Scientist: The target is the RNA-binding protein Hfq from Aquifex aeolicus: MPYKLQESFLNTARKKRVKVSVYLVNGVRLQGRIRSFDLFTILLEDGKQQTLVYKHAITTIVPHERLEIEFEEAGVPGQG

The starting antibody Fv is: VH: EVQLVQSGAEVKKPGASVKVSCKASGYTFTDYYMHWVRQAPGQGLEWIGYIFPKIGYTTYRRKFQGRVTMTADTSTSTVYMELSSLRSEDTAVYYCARESDIPSSQALEYWGQGTLVTVSS VL: DVQVTQSPSSLSASVGDRVTITCRSSQSVINPFGSLGLSWYLHKPGKAPQLLIYEASKRASGVPDRFSGSGSGTDFTLTISSLQPEDFATYYCQQALVFPSTFGQGTKVEIK

The predicted pose of the binder on its target:
Amino acid sequence: MPYKLQESFLNTARKKRVKVSVYLVNGVRLQGRIRSFDLFTILLEDGKQQTLVYKHAITTIVPHERLEIEFEEAGVPGQG
Amino acid sequence: EVQLVQSGAEVKKPGASVKVSCKASGYTFTDYYMHWVRQAPGQGLEWIGYIFPKIGYTTYRRKFQGRVTMTADTSTSTVYMELSSLRSEDTAVYYCARESDIPSSQALEYWGQGTLVTVSS
Amino acid sequence: DVQVTQSPSSLSASVGDRVTITCRSSQSVINPFGSLGLSWYLHKPGKAPQLLIYEASKRASGVPDRFSGSGSGTDFTLTISSLQPEDFATYYCQQALVFPSTFGQGTKVEIK
């Protein structure tokens, strides 16, 4: 049930410092590492260059290596 | 030293397929986009698409979508471009070209020697 | 698609001449990091193309300083300050910011 898939993907890529390609709706490709993100934006760094990318402008994020995404699992305390 | 060495010239009939290879050396093969560009006789350069070898991610110009397939073999540091359903207008020299490592630049820094593909009856 | 138009289509020049080639993009090629997605290439028949200029104005490694690029947004210029015998070739600009990447139609520089 990956209702938090976007957040898990972005956080895994950020934590593991994976280089990504970010494709925008206007056909632009950006490259860099995800420094931070919030609900609406992603801070992308490439060397000394930074840009704040609005998520609504993004079509695809392609990690440059396979991500092993960790999802938070719901626990069932005290079962039976 | 970065080198891109392509397979030899090919002569094909209309309707056939061709697969051109591009063997890379002198750099970390999987870290760079590899592009394909062609030049038909008397024409300028035409961009076809690219592949990111580490994960096999490809993007093709719309006019080639459905006829071109790019693949990479990381064990031999070789990229392949296959073009199917060949027509006479596909006669061209085909180049592989590696993207630069300059941040945010998509310049094509290193080029293969070219592969002539001739499509004739 | 972004149209990239070169001018002139061909020119004749002598060794030592100053040569200027222009490239016009149908839309801006400034990327969100603030750099320009425009490159210039030299191409001779039977040879691989050679990168001359990237980011509109920066010379690639090993390119002589007689080659310079300038421009902004949509209008770009390649200048060869003193043409040499090895510079007779076809020159291409390329925008590589917006998918799909596109080349100008080329400018052939011929010996007068």
């Amino acid at each position: 049930m990956p209702y938090k898939l976007q957040e898990s993907f972005l956080n895994t890529a950020r934590k593991k410092r994976v280089k990504v390609s970010v494709y925008l709706v206007n056909g632009v490709r950006l490259q860099g590492r995800i420094r931070s993100f919030d609900l609406f934006t992603i801070l992308l760094e490439d060397g000394k260059q930074q840009t704040l990318v609005y998520k609504h402008a993004i079509t695809t994020i392609v990690p440059h290596e396979r991500l092993e995404i960790e999802f938070e699992e719901a626990g069932v305390p005290g079962q039976g | 030293e970065v080198q891109l060495v392509q397979s030899g010239a090919e002569v094909k009939k209309p309707g056939a397929s061709v697969k051109v290879s591009c063997k890379a050396s002198g750099y970390t093969f999987t870290d760079y986009y590899m592009h394909w560009v062609r030049q038909a006789p008397g024409q300028g350069l035409e961009w076809i698409g690219y592949i990111f070898p580490k994960i096999g991610y490809t993007t093709y110009r719309r006019k080639f979508q459905g006829r071109v397939t790019m693949t990479a073999d990381t064990s031999t540091s070789t990229v392949y471009m296959e073009l199917s359903s060949l027509r006479s207008e596909d006669t061209a020299v085909y180049y592989c070209a590696r993207e630069s490592d300059i941040p945010s630049s998509q310049a094509l820094e290193y080029w293969g020697q070219g592969t002539l593909v001739t499509v004739s009856s | 698609d972004v149209q990239v138009t070169q001018s002139p289509s061909s020119l004749s020049a002598s060794v030592g001449d100053r040569v200027t080639i222009t490239c016009r993009s149908s839309q801006s090629v400034i990327n969100p990091f603030g750099s320009l997605g425009l490159s210039w290439y030299l191409h001779k028949p039977g040879k691989a193309p050679q990168l001359l200029i990237y980011e509109a104005s920066k010379r690639a490694s090993g390119v002589p300083d007689r080659f310079s690029g300038s421009g902004s947004g949509t209008d770009f210029t390649l200048t060869i300050s003193s043409l040499q015998p090895e510079d007779f070739a076809t020159y291409y600009c390329q925008q590589a910011l917006v998918f799909p990447s596109t080349f100008g139609q080329g400018t052939k520089v011929e010996i007068k």

Where do they meet?

Colleague: Mostly along Hfq's strands. The heavy chain covers Tyr23, Arg29, Asp46 and His64; the light chain covers Gly27, Val28 and a patch around Leu30 and Thr51. Target residues go unprefixed, while H: and L: mark the antibody chains, each numbered sequentially. All structures are modeled, and all effects on binding are estimates untested by experiment.

Scientist: Call the best design so far the parent. H:Tyr57 touches Tyr23 and Val62, while L:Phe33 covers Leu30, Leu44, Asp46 and Gln49 through Thr51. Does binding get worse or better with H:Tyr57Ser and L:Phe33Ser?

Colleague: Far worse, the prediction says. No reliable pose emerges, probably because two small serines cannot replace the rings' packing surface.

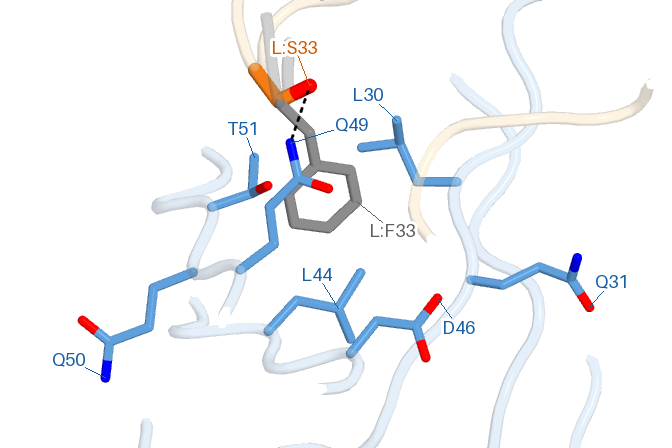
L:Phe33Ser near Leu30, Leu44 and Thr51, with the old side chain gray, the new orange and target residues blue. Throughout, dashed lines are the polar contacts of just the one model drawn; the text goes by what most predictions agree on, which may be fewer bonds.

Scientist: H:Ile102, L:Ile30 and L:Ser35 make no steady target contact. Should we expect improvement from H:Ile102Tyr, L:Ile30Thr and L:Ser35Ile?

Colleague: No, expect no meaningful change. Only L:Ile35 reaches Hfq, at Gln49. Small packing gains may offset a lost hydrogen bond from the H:Ser104 backbone to Asp46.

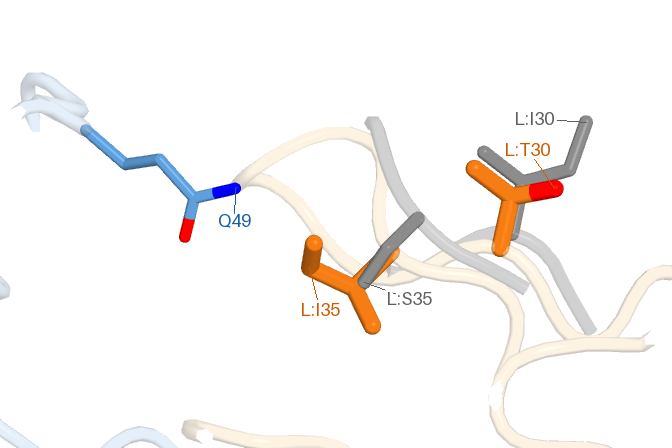
L:Ser35Ile and L:Ile30Thr, shown with Gln49.

Scientist: H:Glu99 in CDR-H3 forms a salt bridge with Arg29. Is H:Glu99Trp a stronger binder than the parent?

Colleague: No, it is predicted to be far weaker, with no dependable pose. Tryptophan removes the complementary charge and probably crowds the site.

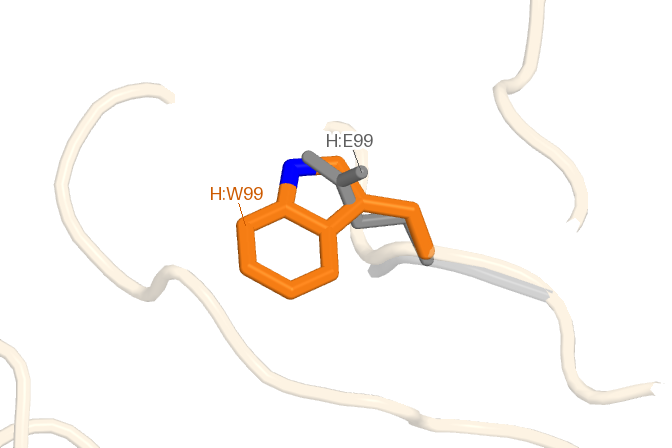
H:Glu99Trp, with the old binder overlaid on the new pose.

Scientist: H:Lys54 in CDR-H2 only grazes His64 and Glu65. Is H:Lys54Asn worse or better?

Colleague: Better, most likely, and it becomes the parent. The short amide hydrogen-bonds to the His64 backbone, plausibly a more definite contact than flexible lysine offers here.

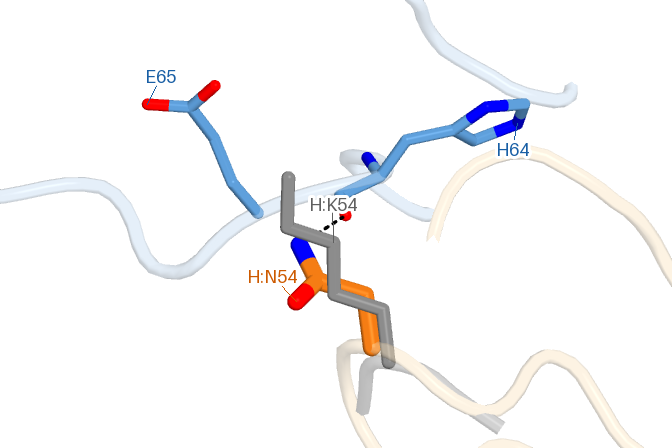
H:Lys54Asn beside His64 and Glu65.

Scientist: H:Pro103 rests against Asp46, and L:Phe33 against Leu30 and Gln49 through Thr51. Would H:Pro103Arg with L:Phe33Leu improve things?

Colleague: No, expect a decline. Arginine merely brushes Asp46 through Gln49, leucine keeps only Gln49 and Thr51, and H:Gln106 loses its hydrogen bonds to Arg29. Either mutation could be responsible.

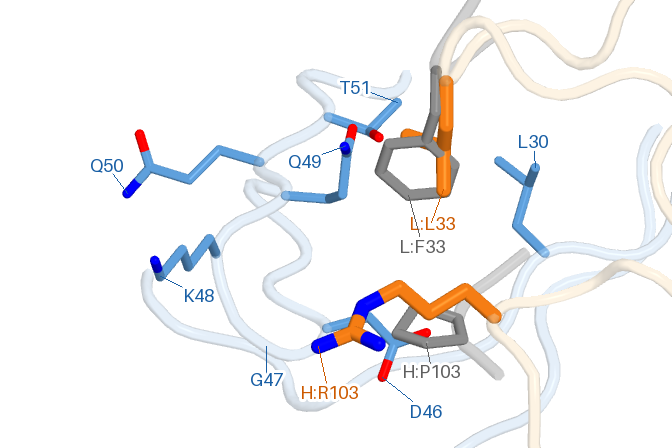
L:Phe33Leu and H:Pro103Arg near Leu30, Asp46 and Gln49.

Scientist: Is L:Phe33Leu alone, on that same patch, stronger than the parent?

Colleague: No, it is predicted to be equivalent. Leucine touches only Thr51, and the same Arg29 bonds disappear. That points to H:Pro103Arg as the liability in the pair.

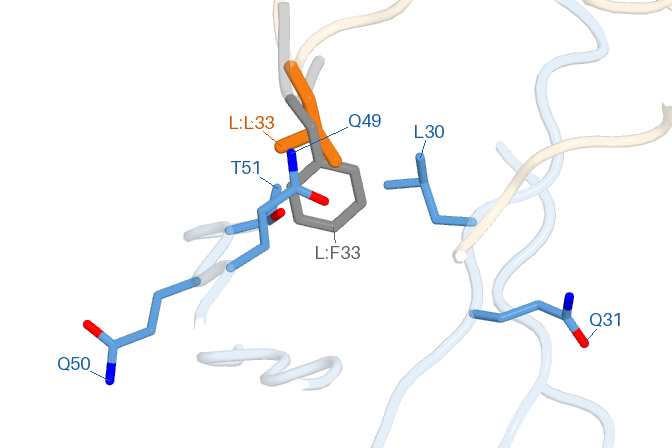
L:Phe33Leu near Leu30, Gln49 and Thr51.

Scientist: H:Asn54 bonds to His64, H:Gln106 to Arg29, and L:Phe99 to Gly27, backbone to backbone. Are H:Asn54Lys, H:Gln106His and L:Phe99Glu together worse or better?

Colleague: Better, most likely, and all three carry forward. The restored lysine touches Glu65, while histidine holds the Arg29 backbone and reaches Gln31. L:Glu99 keeps the Gly27 bond and gives Arg29 a second salt bridge. That charge pairing is a plausible cause, though it isn't isolated.

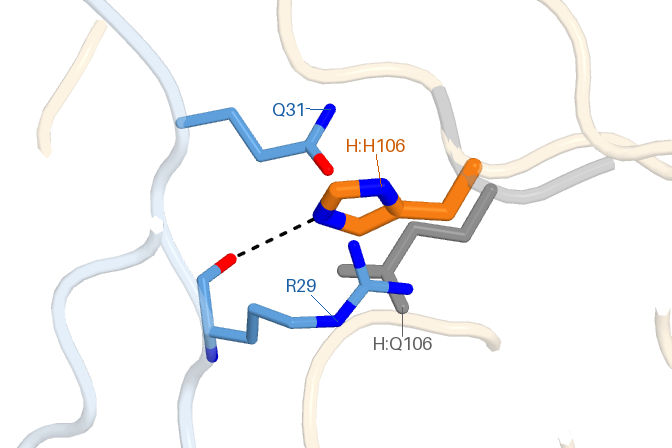
H:Gln106His beside Arg29 and Gln31.

Scientist: H:Tyr57 contacts Tyr23 and Val62, L:Phe33 the Leu30 patch, and L:Val98 Gly27. Should H:Tyr57Phe, L:Phe33Leu and L:Val98Arg improve the binder?

Colleague: No, expect a decline. H:Phe57 keeps both contacts and L:Arg98 bonds to the Asn26 backbone, but leucine retains only Thr51, and H:Tyr50 loses its bond to Arg29. These losses may add up.

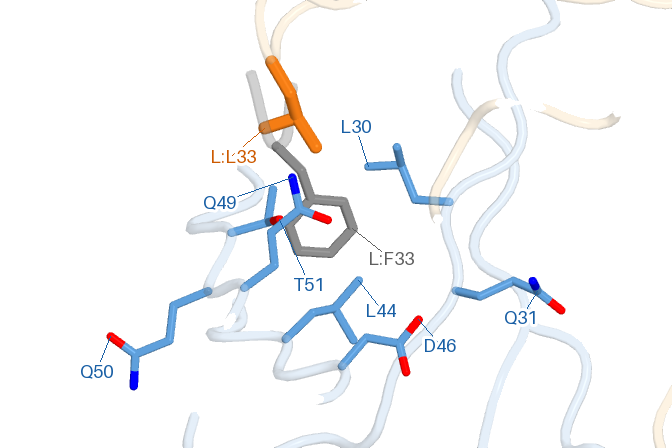
L:Phe33Leu with Leu30, Leu44, Asp46 and Thr51.

Scientist: H:Tyr33 bonds to Ser21 and lies against Arg29; H:Ser104 hardly reaches Asp46. Is the mutant with H:Tyr33Phe and H:Ser104Asn stronger?

Colleague: Yes, stronger by prediction, making it the parent. Phenylalanine gives up Ser21 but contacts Arg29 and His64. Asparagine hydrogen-bonds to both Asp46 and the Gln31 backbone. Its longer reach may help by bridging two strands, though either mutation could contribute.

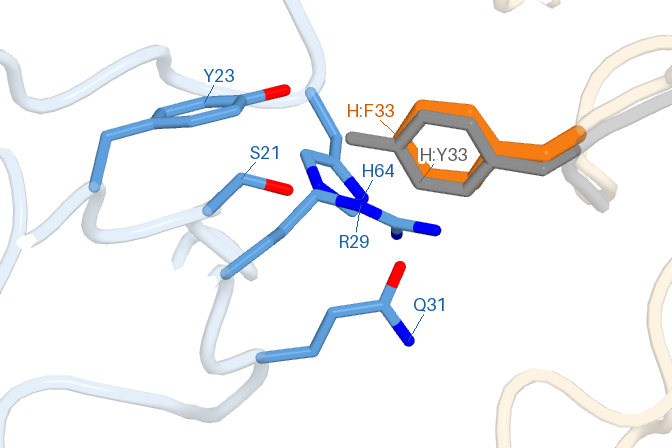
H:Tyr33Phe among Ser21, Arg29 and His64.

Scientist: In CDR-H2, H:Tyr50 bonds to Tyr23 and Arg29, and H:Phe52 leans on His64. Do H:Tyr50Ile and H:Phe52Ser make things worse or better?

Colleague: Far worse, most likely. Isoleucine still touches Arg29 but has no hydroxyl for those bonds, and serine loses His64. New contacts elsewhere, including a salt bridge from H:Lys54 to Glu65, apparently cannot compensate.

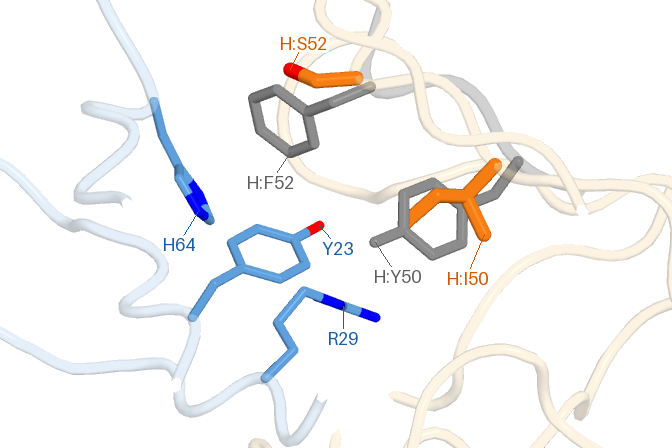
H:Tyr50Ile and H:Phe52Ser with Tyr23, Arg29 and His64.

Scientist: H:Asn104 bridges Gln31 and Asp46, while H:His106 holds Arg29 and touches Gln31. Should we expect improvement from H:Asn104Tyr and H:His106Glu?

Colleague: No, expect a steep decline. Tyrosine bonds to the backbones of Asp46, Lys48 and Gln49, and glutamate pairs with Arg29. However, the bonds to the Arg29 and Gln31 backbones vanish, and a third acid around Arg29 may be excessive.

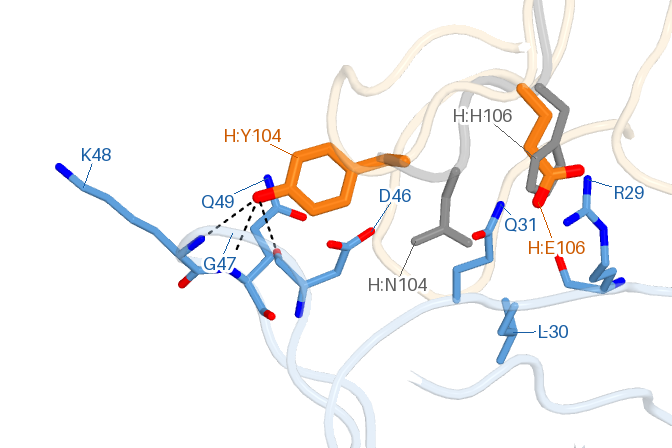
H:Asn104Tyr and H:His106Glu near Arg29, Gln31 and Asp46.

Scientist: H:Phe33 contacts Arg29 and His64, and L:Leu97 contacts Val28. Do H:Phe33Ser and L:Leu97Trp give a stronger binder?

Colleague: No, a far weaker one is predicted, without a trustworthy pose. Serine may leave a cavity, while tryptophan may be too bulky beside Val28.

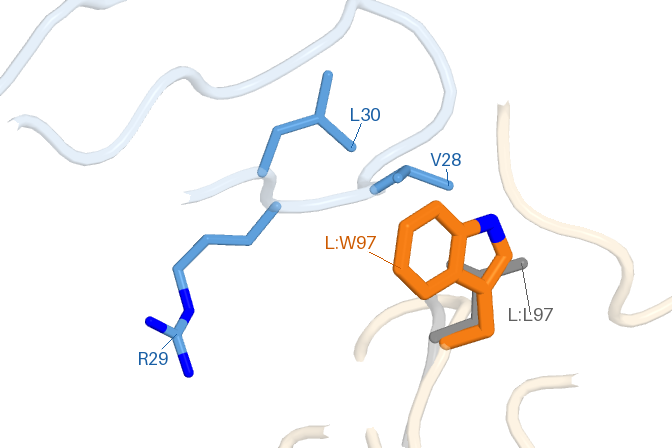
L:Leu97Trp beside Val28, Arg29 and Leu30.

Scientist: In CDR-H3, H:Ile102 has no lasting contact, and H:Pro103 touches Asp46. Are H:Ile102Val and H:Pro103Thr worse or better?

Colleague: Slightly better, most likely, and both are kept. Valine stays out of contact. Threonine bonds to Lys19 and, through its backbone, to Gln31. Unlike proline it offers a hydroxyl and a backbone NH, which may explain the small gain.

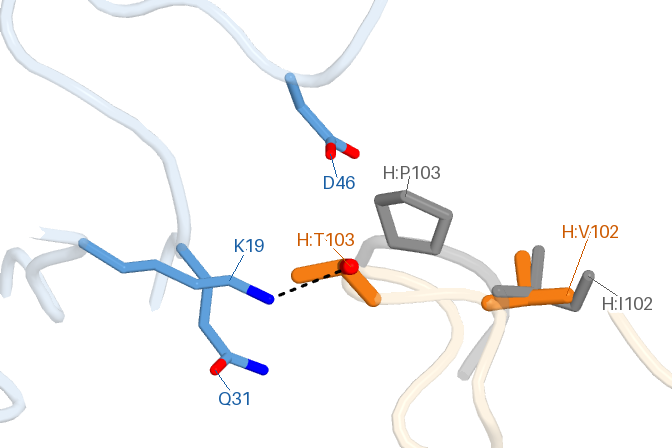
H:Pro103Thr and H:Ile102Val with Lys19, Gln31 and Asp46.

Scientist: H:Lys54 meets Glu65, L:Phe33 the Leu30 patch, and L:Leu97 Val28. Would H:Lys54Tyr, L:Phe33Asp and L:Leu97Tyr improve the binder?

Colleague: No, expect a large decline. Both tyrosines preserve the old contacts, but aspartate only skims Gln49 and Thr51. A small acid probably suits neither the patch's leucines nor nearby Asp46.

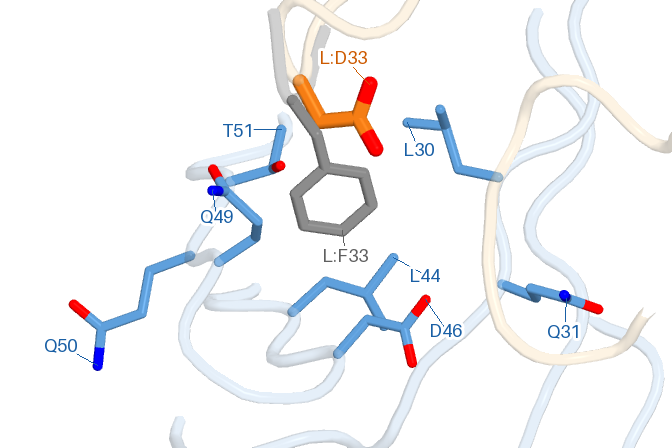
L:Phe33Asp near Leu30, Leu44, Asp46 and Gln49.

Scientist: L:Val98 in CDR-L3 sits against Gly27. Is L:Val98Arg alone stronger than the parent?

Colleague: No, they are computed to be equivalent, so the parent stays. Arginine bonds to the Asn26 backbone and touches Val28, perhaps just repaying the cost of ordering a long side chain.

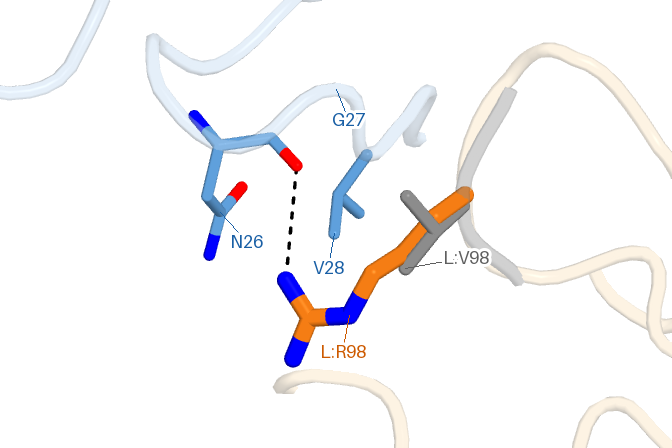
L:Val98Arg beside Asn26, Gly27 and Val28.

Scientist: With H:Asn104 linking Gln31 to Asp46 and L:Phe33 spanning the Leu30 patch, are H:Asn104Pro and L:Phe33Leu worse or better?

Colleague: Far worse, most likely. Proline makes no steady contact, leucine keeps only Gln49, and H:Thr103 loses Gln31. Since an earlier parent tolerates the leucine, I suspect proline disrupts CDR-H3.

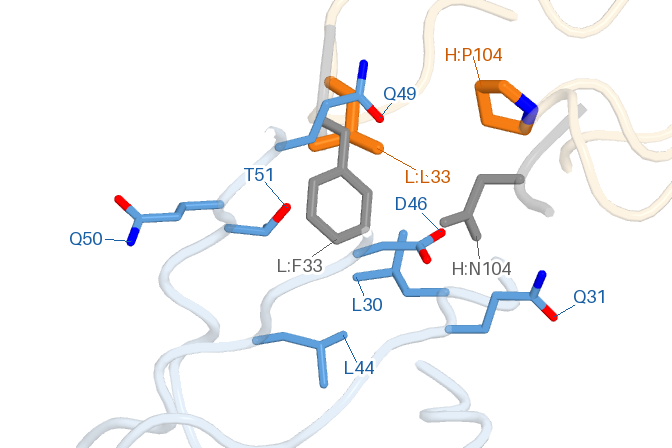
L:Phe33Leu and H:Asn104Pro near Leu30, Gln31, Asp46 and Gln49.

Scientist: If we change only that link between Gln31 and Asp46, with H:Asn104Phe, should we expect improvement?

Colleague: No, expect a decline. The ring settles against Gln49, and H:Thr103 again loses Gln31, although it gains a bond to Asp46. Packing seems a poor substitute for the amide's hydrogen bonds.

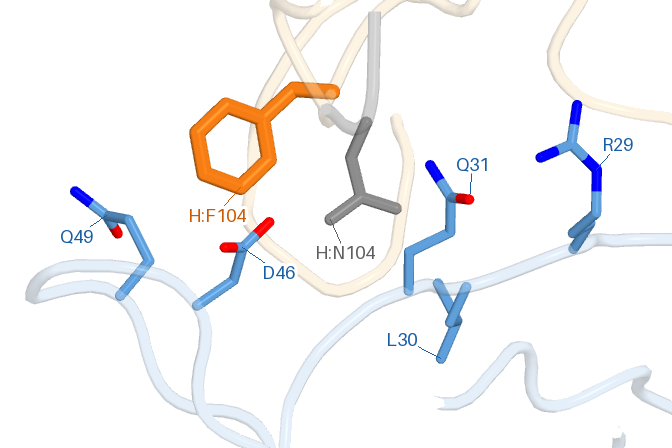
H:Asn104Phe with Gln31, Asp46 and Gln49.

Scientist: H:Thr103, H:Asn104 and H:His106 all touch Gln31, and also bond to Lys19, Asp46 and Arg29 respectively. Is the mutant with H:Thr103Arg, H:Asn104Arg and H:His106Gln stronger?

Colleague: No, it is predicted to be weaker. Both arginines form salt bridges with Asp46, and glutamine holds Arg29, but none retains Gln31. Fitting that strand seems to matter more than adding charge pairs.

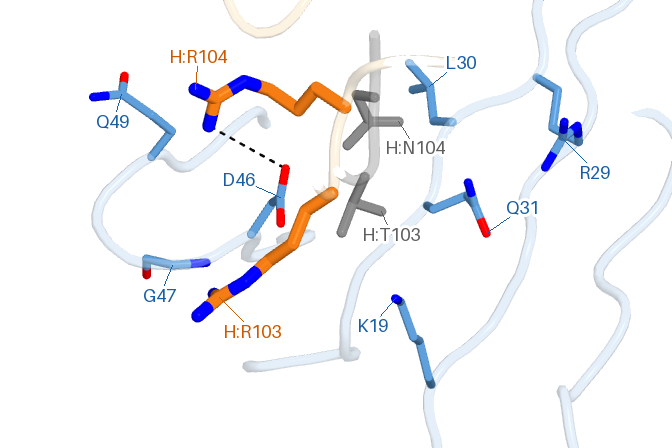
H:Asn104Arg and H:Thr103Arg near Lys19, Gln31 and Asp46.

Scientist: H:Phe33 contacts Arg29 and His64; L:Glu99 holds Gly27 and Arg29. Are the reversions H:Phe33Tyr and L:Glu99Phe worse or better?

Colleague: Far worse, most likely. Tyrosine bonds to Ser21 and Tyr23 but leaves His64, and H:Tyr50 loses its Tyr23 bond. L:Phe99 keeps Gly27 yet only rests against Arg29. The missing salt bridge is a plausible cause, though the hydroxyl may contribute.

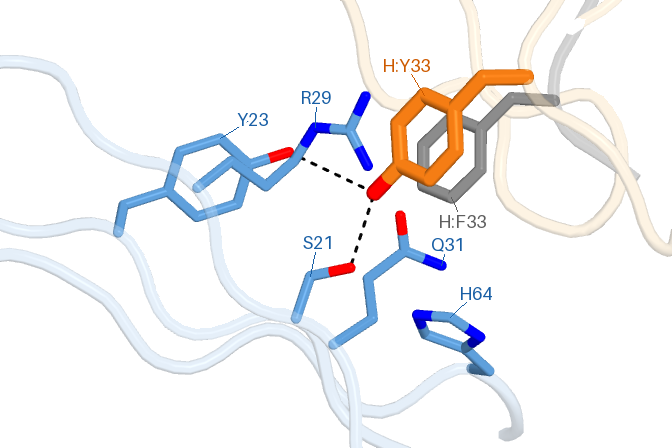
H:Phe33Tyr among Ser21, Tyr23, Arg29 and His64.

Scientist: Which design comes out best overall?

Colleague: The one carrying H:Tyr33Phe, H:Ile102Val, H:Pro103Thr, H:Ser104Asn, H:Gln106His and L:Phe99Glu. It is predicted to be far better than the start, with a confidently modeled interface. Its sequence is: VH: EVQLVQSGAEVKKPGASVKVSCKASGYTFTDYFMHWVRQAPGQGLEWIGYIFPKIGYTTYRRKFQGRVTMTADTSTSTVYMELSSLRSEDTAVYYCARESDVTNSHALEYWGQGTLVTVSS VL: DVQVTQSPSSLSASVGDRVTITCRSSQSVINPFGSLGLSWYLHKPGKAPQLLIYEASKRASGVPDRFSGSGSGTDFTLTISSLQPEDFATYYCQQALVEPSTFGQGTKVEIK

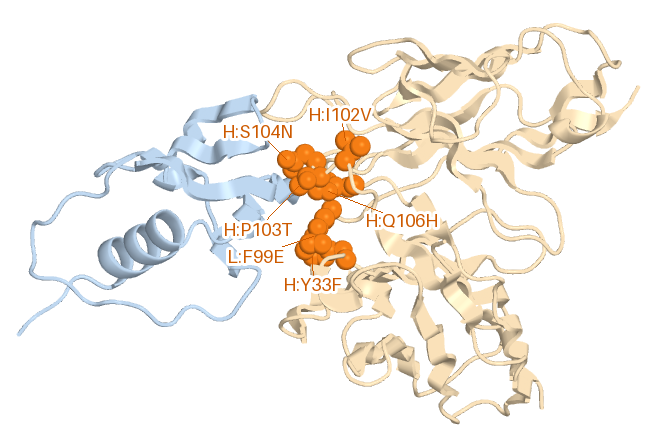
The final complex, with Hfq pale blue, the binder pale orange and side chains that differ from the start as orange spheres.

Scientist: So what does this target want from a binder?

Colleague: The predictions favor surrounding Arg29 with two acids, H:Glu99 and L:Glu99, and the rings of H:Phe33 and H:Tyr50. In CDR-H3 they favor modestly sized polar residues that engage Gln31: H:Thr103, H:His106 and especially H:Asn104, which also reaches Asp46. Around these they favor hydrophobic packing, with H:Phe52 on His64, H:Tyr57 on Tyr23 and Val62, L:Leu97 on Val28, and L:Phe33 on the Leu30 patch, where leucine is tolerated in one parent.

Many of these preferences are inferred from combined mutations. With that caution, the predictions argue against shrinking the aromatics to serine or aspartate, removing either acid, putting proline or bulky residues in place of H:Asn104, or trading the Gln31 contacts for salt bridges to Asp46.